# Fitting a nanobody to a helical face of a DUF4351 protein

A lysine stands out from one helix of the target, with glutamates and a leucine beside it and small, greasy residues nearby. The target is a DUF4351 domain-containing protein from Chroococcales, possibly just one domain of it, and the binder is a nanobody.

Target sequence: MERGKEIGELRGMERGKEIGVLEKSRDAIKTVLTVRFGEISSEIEEIIGKMTNPTILEELLKLAATANSLAEFRQSLARIQ

Starting nanobody: QVQLVESGGGLVQAGGSLRLSCAASGSISDDAPMGWYRQAPGKQRELVAAIYFGDIIIYADSVKGRFTLSRDNAKNTVYLQMNSLKPEDTAVYYCNVINNGEYWGQGTQVTVSS

This is the structural model for those sequences.
């Protein structure tokens, strides 16, 4: 069925964009933290890597960009979990 | 080294518009994070809008729907279109780039009168 295959391909492309946005958001948070504060712990990387809510990741990116220290970021991250 | 040249600030009446530009010179990657922060007197610097890895754009809640960030990769320049300006948008606006470190512009004053 050509119509069903075309719809399935469009759905797959939309899903791929959603996954790509999540991955880029996680990478952005890690990049900002690393540039501002240096190496980040595997604990922080694991917590960020498990997050699938793009709104939470956006808030974490804002926090990573504005936090005064890695400890401040970690406290905020703990409250979100 | 990265140098940032900001322009477009000024005085505008509430409800008006301004467009800020920030051109990065020097060697930066095409997807280097770039954006705008602002600081009003007596307040902490806050994020306004930034683009990460070429397509992740974030906005402060207070500016969503009024401000639009765009980027011209050929010129390593970001633009901040500021519409429906309010007196509380009054601040010094700073351009920021992350490229093997964090770089800041000198700041451009935006003043919104009622």
């Amino acid at each position: 069925m050509e119509r069903g295959k075309e719809i399935g391909e469009l759905r797959g492309m939309e899903r791929g964009k959603e996954i790509g946005v999540l991955e880029k958001s996680r990478d952005a948070i890690k990049t900002v933290l690393t540039v501002r504060f240096g190496e980040i712990s595997s604990e922080i990387e694991e917590i960020i890597g498990k997050m699938t809510n793009p709104t939470i990741l956006e808030e974490l990116l804002k926090l990573a960009a504005t936090a005064n220290s890695l400890a401040e970021f970690r406290q905020s991250l703990a409250r979100i979990q | 080294q990265v140098q940032l040249v900001e322009s477009g600030g000024g005085l505008v009446q509430a409800g008006g518009s301004l467009r800020l530009s920030c051109a990065a010179s020097g060697s930066i990657s095409d997807d280097a994070p770039m954006g705008w922060y602002r600081q009003a007197p007596g307040k902490q610097r806050e994020l306004v809008a930034a683009i990460y890895f070429g397509d992740i754009i974030i906005y402060a809640d207070s500016v969503k729907g009024r401000f639009t960030l765009s980027r011209d990769n050929a010129k390593n320049t970001v633009y901040l279109q500021m519409n429906s300006l309010k007196p509380e948008d009054t601040a010094v606006y700073y351009c920021n780039v992350i490229n093997n470190g964090e770089y800041w512009g000198q700041g451009t004053q935006v003043t919104v009168s009622s």

That lysine is Lys62, which the starting binder meets with CDR2 and neighbouring framework residues. Numbering runs sequentially along each chain, without an antibody scheme. Every structure and binding effect here, however plausible, is computed rather than measured. Each round is compared with the working design, the best so far.

## Round 1: Positions 52 and 98

The binder is altered by swapping Tyr52 to Phe and Ile98 to Met. Its predicted grip tightens.

Phe52 keeps the tyrosine's contacts with the target's Ala28, Val32 and Leu61, a nonpolar patch with little obvious use for a hydroxyl. Ile98 only grazed the target's Val32 and Val35, whereas the longer Met98 rests on both and reaches Arg36. The binder's Glu102 also gains a salt bridge to Arg36. Either swap could be responsible, and both enter the working design.

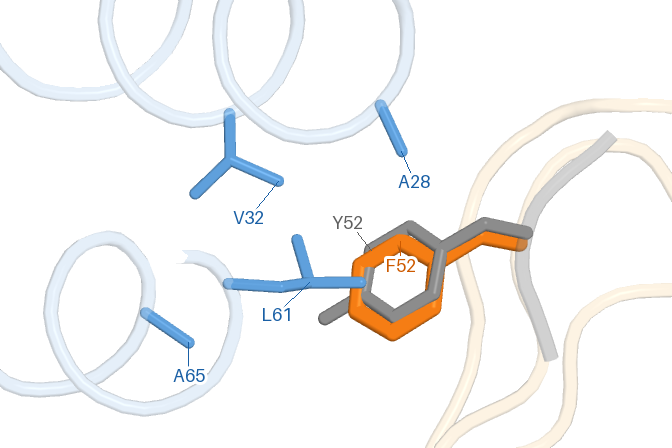
Tyr52 to Phe beside Ala28, Val32, Leu61 and Ala65, with the old side chain gray, the new one orange and target residues blue. Each close-up shows one of several predicted models, with close polar atoms joined by dashes; the text goes by what most predictions agree on, which may be fewer bonds.

## Round 2: Positions 52 and 58

Swapping Phe52 to Leu and Ile58 to Val renders the binder far less sticky in the prediction.

No reliable placement emerges. Both side chains shrink where they had touched the target's Leu61, which may leave too little to seat CDR2. Neither swap is kept.

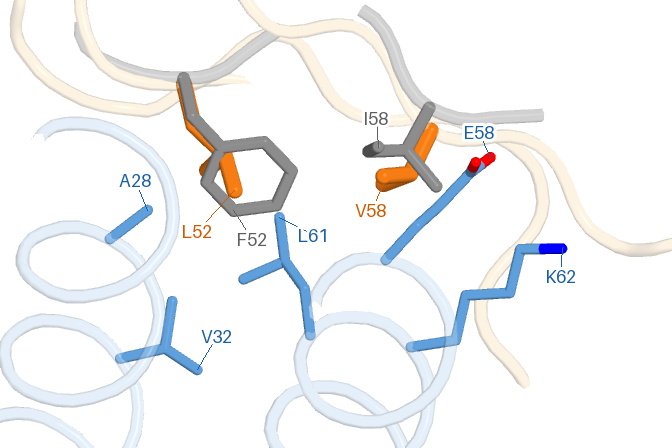
Phe52 to Leu and Ile58 to Val, with the target's Ala28, Val32, Glu58, Leu61 and Lys62.

## Round 3: Position 58

With Ile58 to Arg, modelled binding suffers.

Isoleucine lies against the target's Glu58, Leu61 and Lys62. Arginine keeps the first two but loses Lys62, perhaps because the positive charges repel, and the binder's Asp55 stops packing against target Lys24. Ile58 stays.

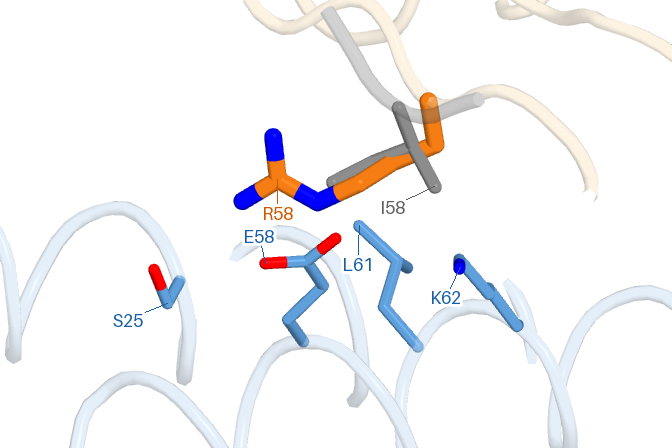
Ile58 to Arg near the target's Ser25, Glu58, Leu61 and Lys62.

## Round 4: Positions 58 and 98

The swaps are Ile58 to Thr and Met98 to Arg, and predicted binding moves downward.

The nanobody docks differently. Thr58 hydrogen-bonds to the target's Glu43 and Arg74, while Arg98 bonds to the backbone of Arg79 and touches Ile80. Replacing two greasy side chains with polar ones probably spoils the original fit. Both swaps are dropped.

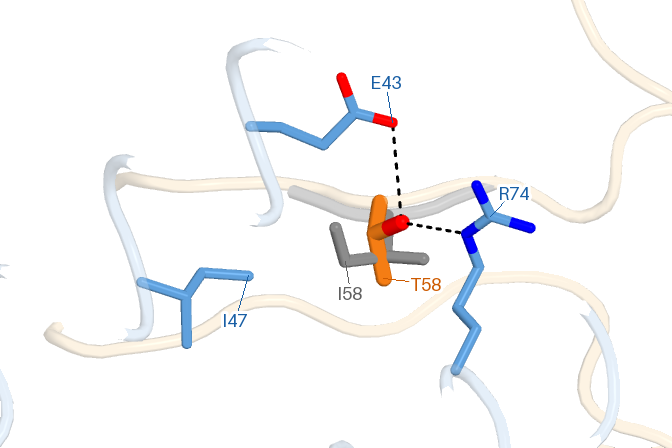
Ile58 to Thr, with the old binder laid onto the new pose near the target's Glu43, Ile47 and Arg74.

## Round 5: Positions 55 and 58

The binder takes Asp55 to Gly and Ile58 to Val. Its computed hold becomes firmer.

Gly55 gives up the salt bridge to the target's Lys24. Val58 releases Leu61 but stays against Glu58 and Lys62, and the binder's Phe52 trades Ala28 for Ala65. Smaller residues may let CDR2 settle differently, though neither swap is isolated. Both are carried forward, and Val58's acceptance points to Leu52 as the trouble in round 2.

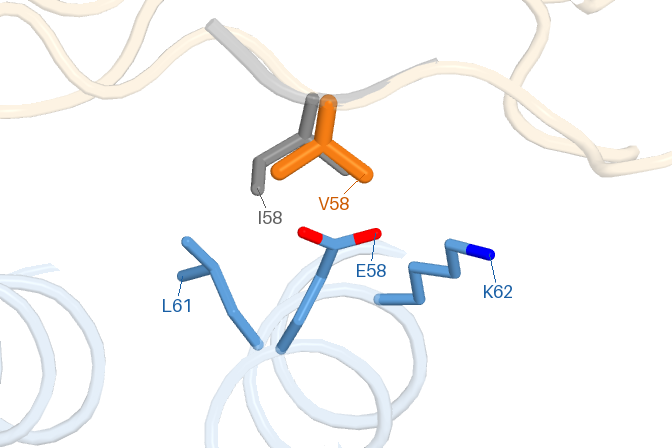
Ile58 to Val beside the target's Glu58, Leu61 and Lys62.

## Round 6: Positions 52 and 53

Phe52 to Lys with Phe53 to His leaves the binder much less sticky, as modelled.

The complex has no dependable pose. Phe52 had covered the target's Val32, Leu61 and Ala65, and Phe53 had touched Ala28. Burying lysine's charge on that oily surface is the likelier problem. The working design stands.

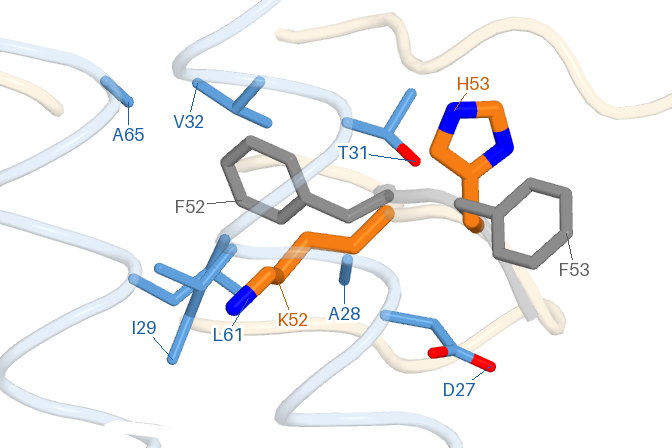
Phe52 to Lys and Phe53 to His, laid onto the earlier pose near the target's Ala28, Thr31, Val32, Leu61 and Ala65.

## Round 7: Positions 52 and 59

As for Phe52 to Met and Tyr59 to Thr, expected binding suffers badly.

Met52 holds only the target's Leu61, losing Val32 and Ala65, and the binder's Val58 parts from target Glu58. Thr59 preserves the backbone hydrogen bond to Lys62, so suspicion falls on the missing ring at 52. The pair is discarded.

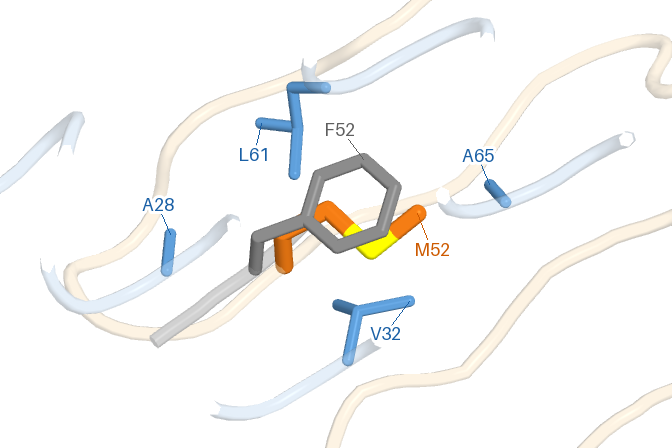
Phe52 to Met among the target's Ala28, Val32, Leu61 and Ala65.

## Round 8: Positions 52 and 59

Here the swaps are Phe52 to Tyr and Tyr59 to Trp. The predicted direction is steeply downward.

Trp59 also maintains the backbone bond to the target's Lys62. Tyr52 touches Val32 and Leu61 but not Ala65, whose backbone now hydrogen-bonds to the binder's Tyr37. The added hydroxyl may fit this patch poorly, although the bulky tryptophan could contribute. Neither is retained.

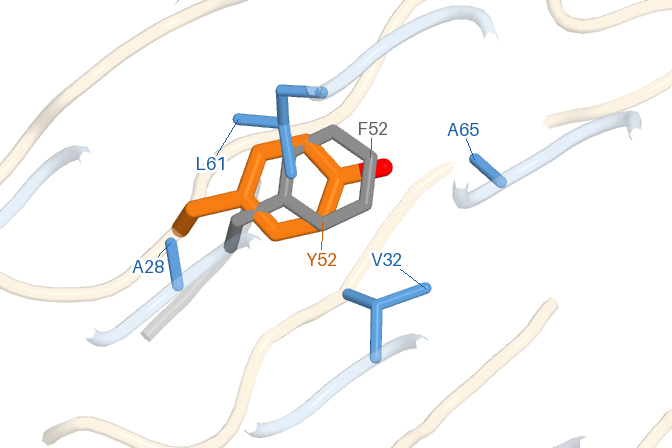
Phe52 to Tyr among the target's Ala28, Val32, Leu61 and Ala65.

## Round 9: Positions 52 and 101

The binder is altered by Phe52 to Leu and Gly101 to Asp. Its modelled grip loosens greatly.

No convincing pose is found. Gly101 only brushed the target's Val35, an unpromising neighbour for a charge. Still, both Leu52 variants lose their pose, suggesting that leucine cannot replace the broad ring. Both swaps are set aside.

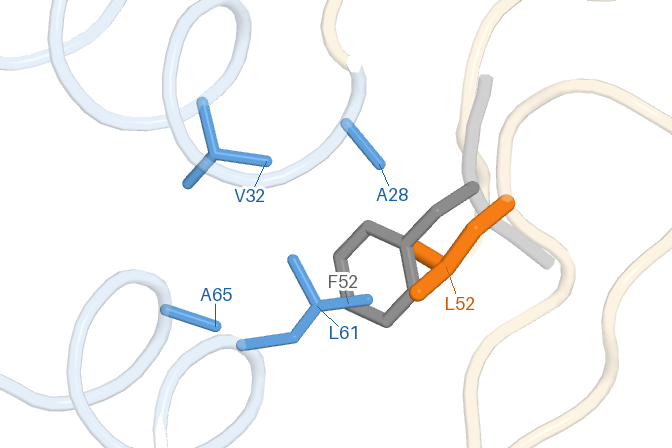
Phe52 to Leu with the target's Ala28, Val32, Leu61 and Ala65.

## Round 10: Positions 54 and 59

Gly54 to Arg with Tyr59 to His makes the binder about as sticky as before in the prediction.

Where glycine skimmed the target's Lys24, Arg54 lies against it and forms a salt bridge with Asp27. Exposed ion pairs often yield little, because water competes for both partners. His59 keeps the backbone bond to Lys62. The working design is unchanged.

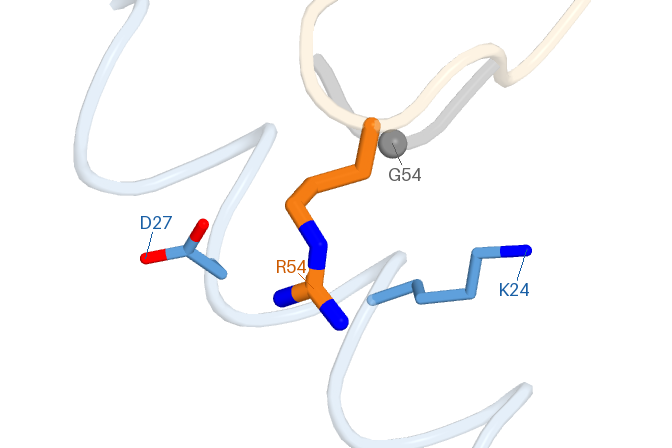
Gly54 to Arg beside the target's Lys24 and Asp27.

## Round 11: Position 53

With Phe53 to Thr, predicted binding improves.

Both residues rest on the target's Ala28, so the contacts do not explain the gain. Perhaps a large ring is surplus against so small a partner. Thr53 joins the working design.

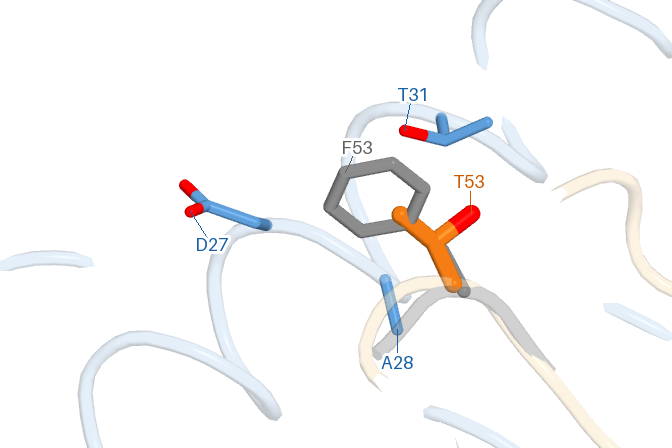
Phe53 to Thr near the target's Asp27, Ala28 and Thr31.

## Round 12: Positions 58 and 102

The swaps are Val58 to Glu and Glu102 to Tyr, and computed binding heads sharply downward.

The binder finds no trustworthy pose. Its new glutamate would face the target's own Glu58, while Tyr102 cannot form the salt bridge to Arg36. Either could be damaging, and neither is kept.

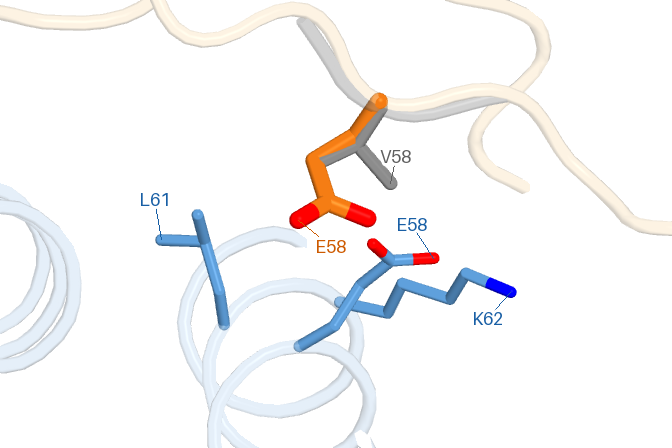
Val58 to Glu, laid onto the earlier pose beside the target's Glu58, Leu61 and Lys62.

## Round 13: Position 30

The binder receives Asp30 to Ser. Its expected grip stays much as it was.

Neither residue at this CDR1 position makes lasting contact with the target, which probably explains the indifference. Asp30 remains.

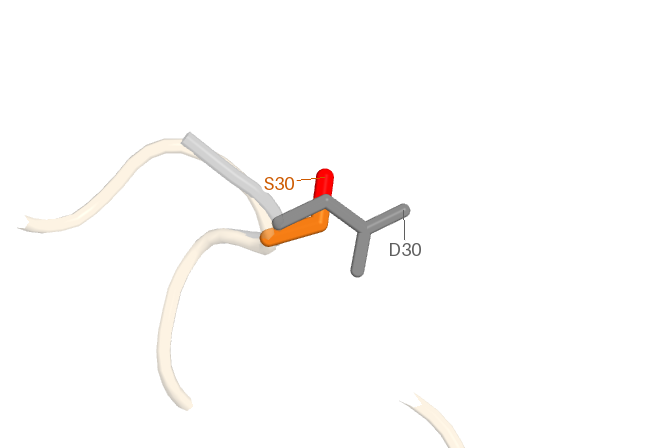
Asp30 to Ser, with no target residue close enough to draw.

## Round 14: Positions 53 and 101

Thr53 to Asn with Gly101 to Pro leaves the modelled binder neither clearly more nor less sticky.

Asn53 still touches the target's Ala28 and adds a hydrogen bond to Thr31, while Pro101, like glycine, only grazes Val35. The binder's Pro33 gains contact with Thr31, but its Tyr37 loses Thr66, so gains and losses may cancel. The swaps are not adopted.

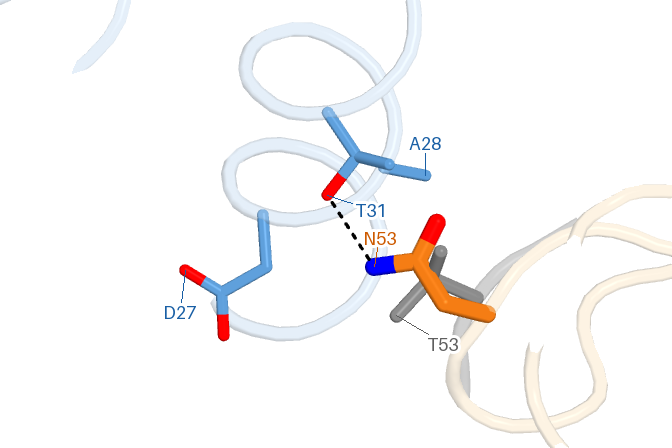
Thr53 to Asn near the target's Asp27, Ala28 and Thr31.

## Round 15: Positions 53 and 98

On swapping Thr53 to Phe and Met98 to Ile, predicted binding suffers heavily.

Phe53 touches the target's Thr31 as well as Ala28, while Ile98 keeps Val32 and Val35 but falls short of Arg36. The drop exceeds the gain from round 11, suggesting that methionine's reach matters too. Thr53 and Met98 stay.

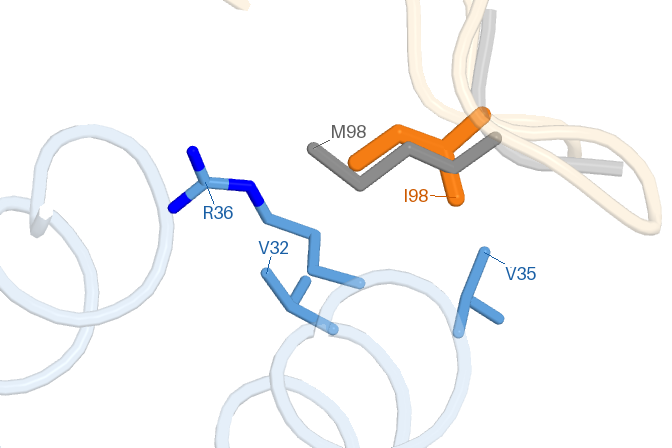
Met98 to Ile beside the target's Val32, Val35 and Arg36.

## Round 16: Positions 52 and 98

The swaps are Phe52 to Tyr and Met98 to Ile. The computed direction is strongly downward.

Tyr52 loses the target's Ala65, and Ile98 loses Arg36. The binder's Tyr37 stops packing on Ala65 and Thr66, hydrogen-bonding to the Ala65 backbone instead. This reversal of round 1 supports that pair without dividing the credit, and it is not kept.

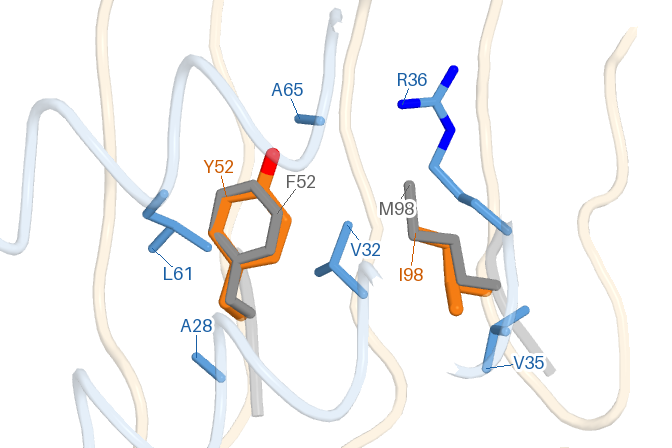
Phe52 to Tyr and Met98 to Ile, with the target's Ala28, Val32, Val35, Arg36, Leu61 and Ala65.

## What this target wants

The best design comes from round 11 and is predicted to bind far better than the start, with a confidently modelled interface. It carries Phe52, Thr53, Gly55, Val58 and Met98.

Final nanobody: QVQLVESGGGLVQAGGSLRLSCAASGSISDDAPMGWYRQAPGKQRELVAAIFTGGIIVYADSVKGRFTLSRDNAKNTVYLQMNSLKPEDTAVYYCNVMNNGEYWGQGTQVTVSS

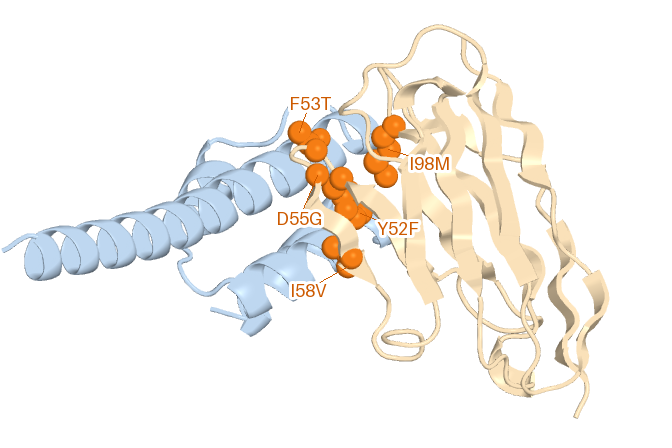
The final complex, with the target pale blue, the binder pale orange and side chains that differ from the start as orange spheres.

The predictions favor a nonpolar centre: binder Phe52 across the target's Val32, Leu61 and Ala65, and a long, flexible Met98 along Val32, Val35 and Arg36. They prefer a compact hydrophobic residue at binder position 58 and a modest polar one at 53.

Around this centre, binder Tyr37 rests on target Ala65 and Thr66, and Ile56 on Lys24 and Ser25. Salt bridges join binder Asp61, Lys64 and Glu102 to target Lys62, Glu58 and Arg36, respectively. Binder position 59 holds Lys62 through its backbone and appears to tolerate histidine.

The predictions argue against replacing Phe52, shortening Met98 or putting a charge at binder position 58, though most of that evidence comes from paired swaps. Extra polar contacts at the rim bring no clear predicted gain.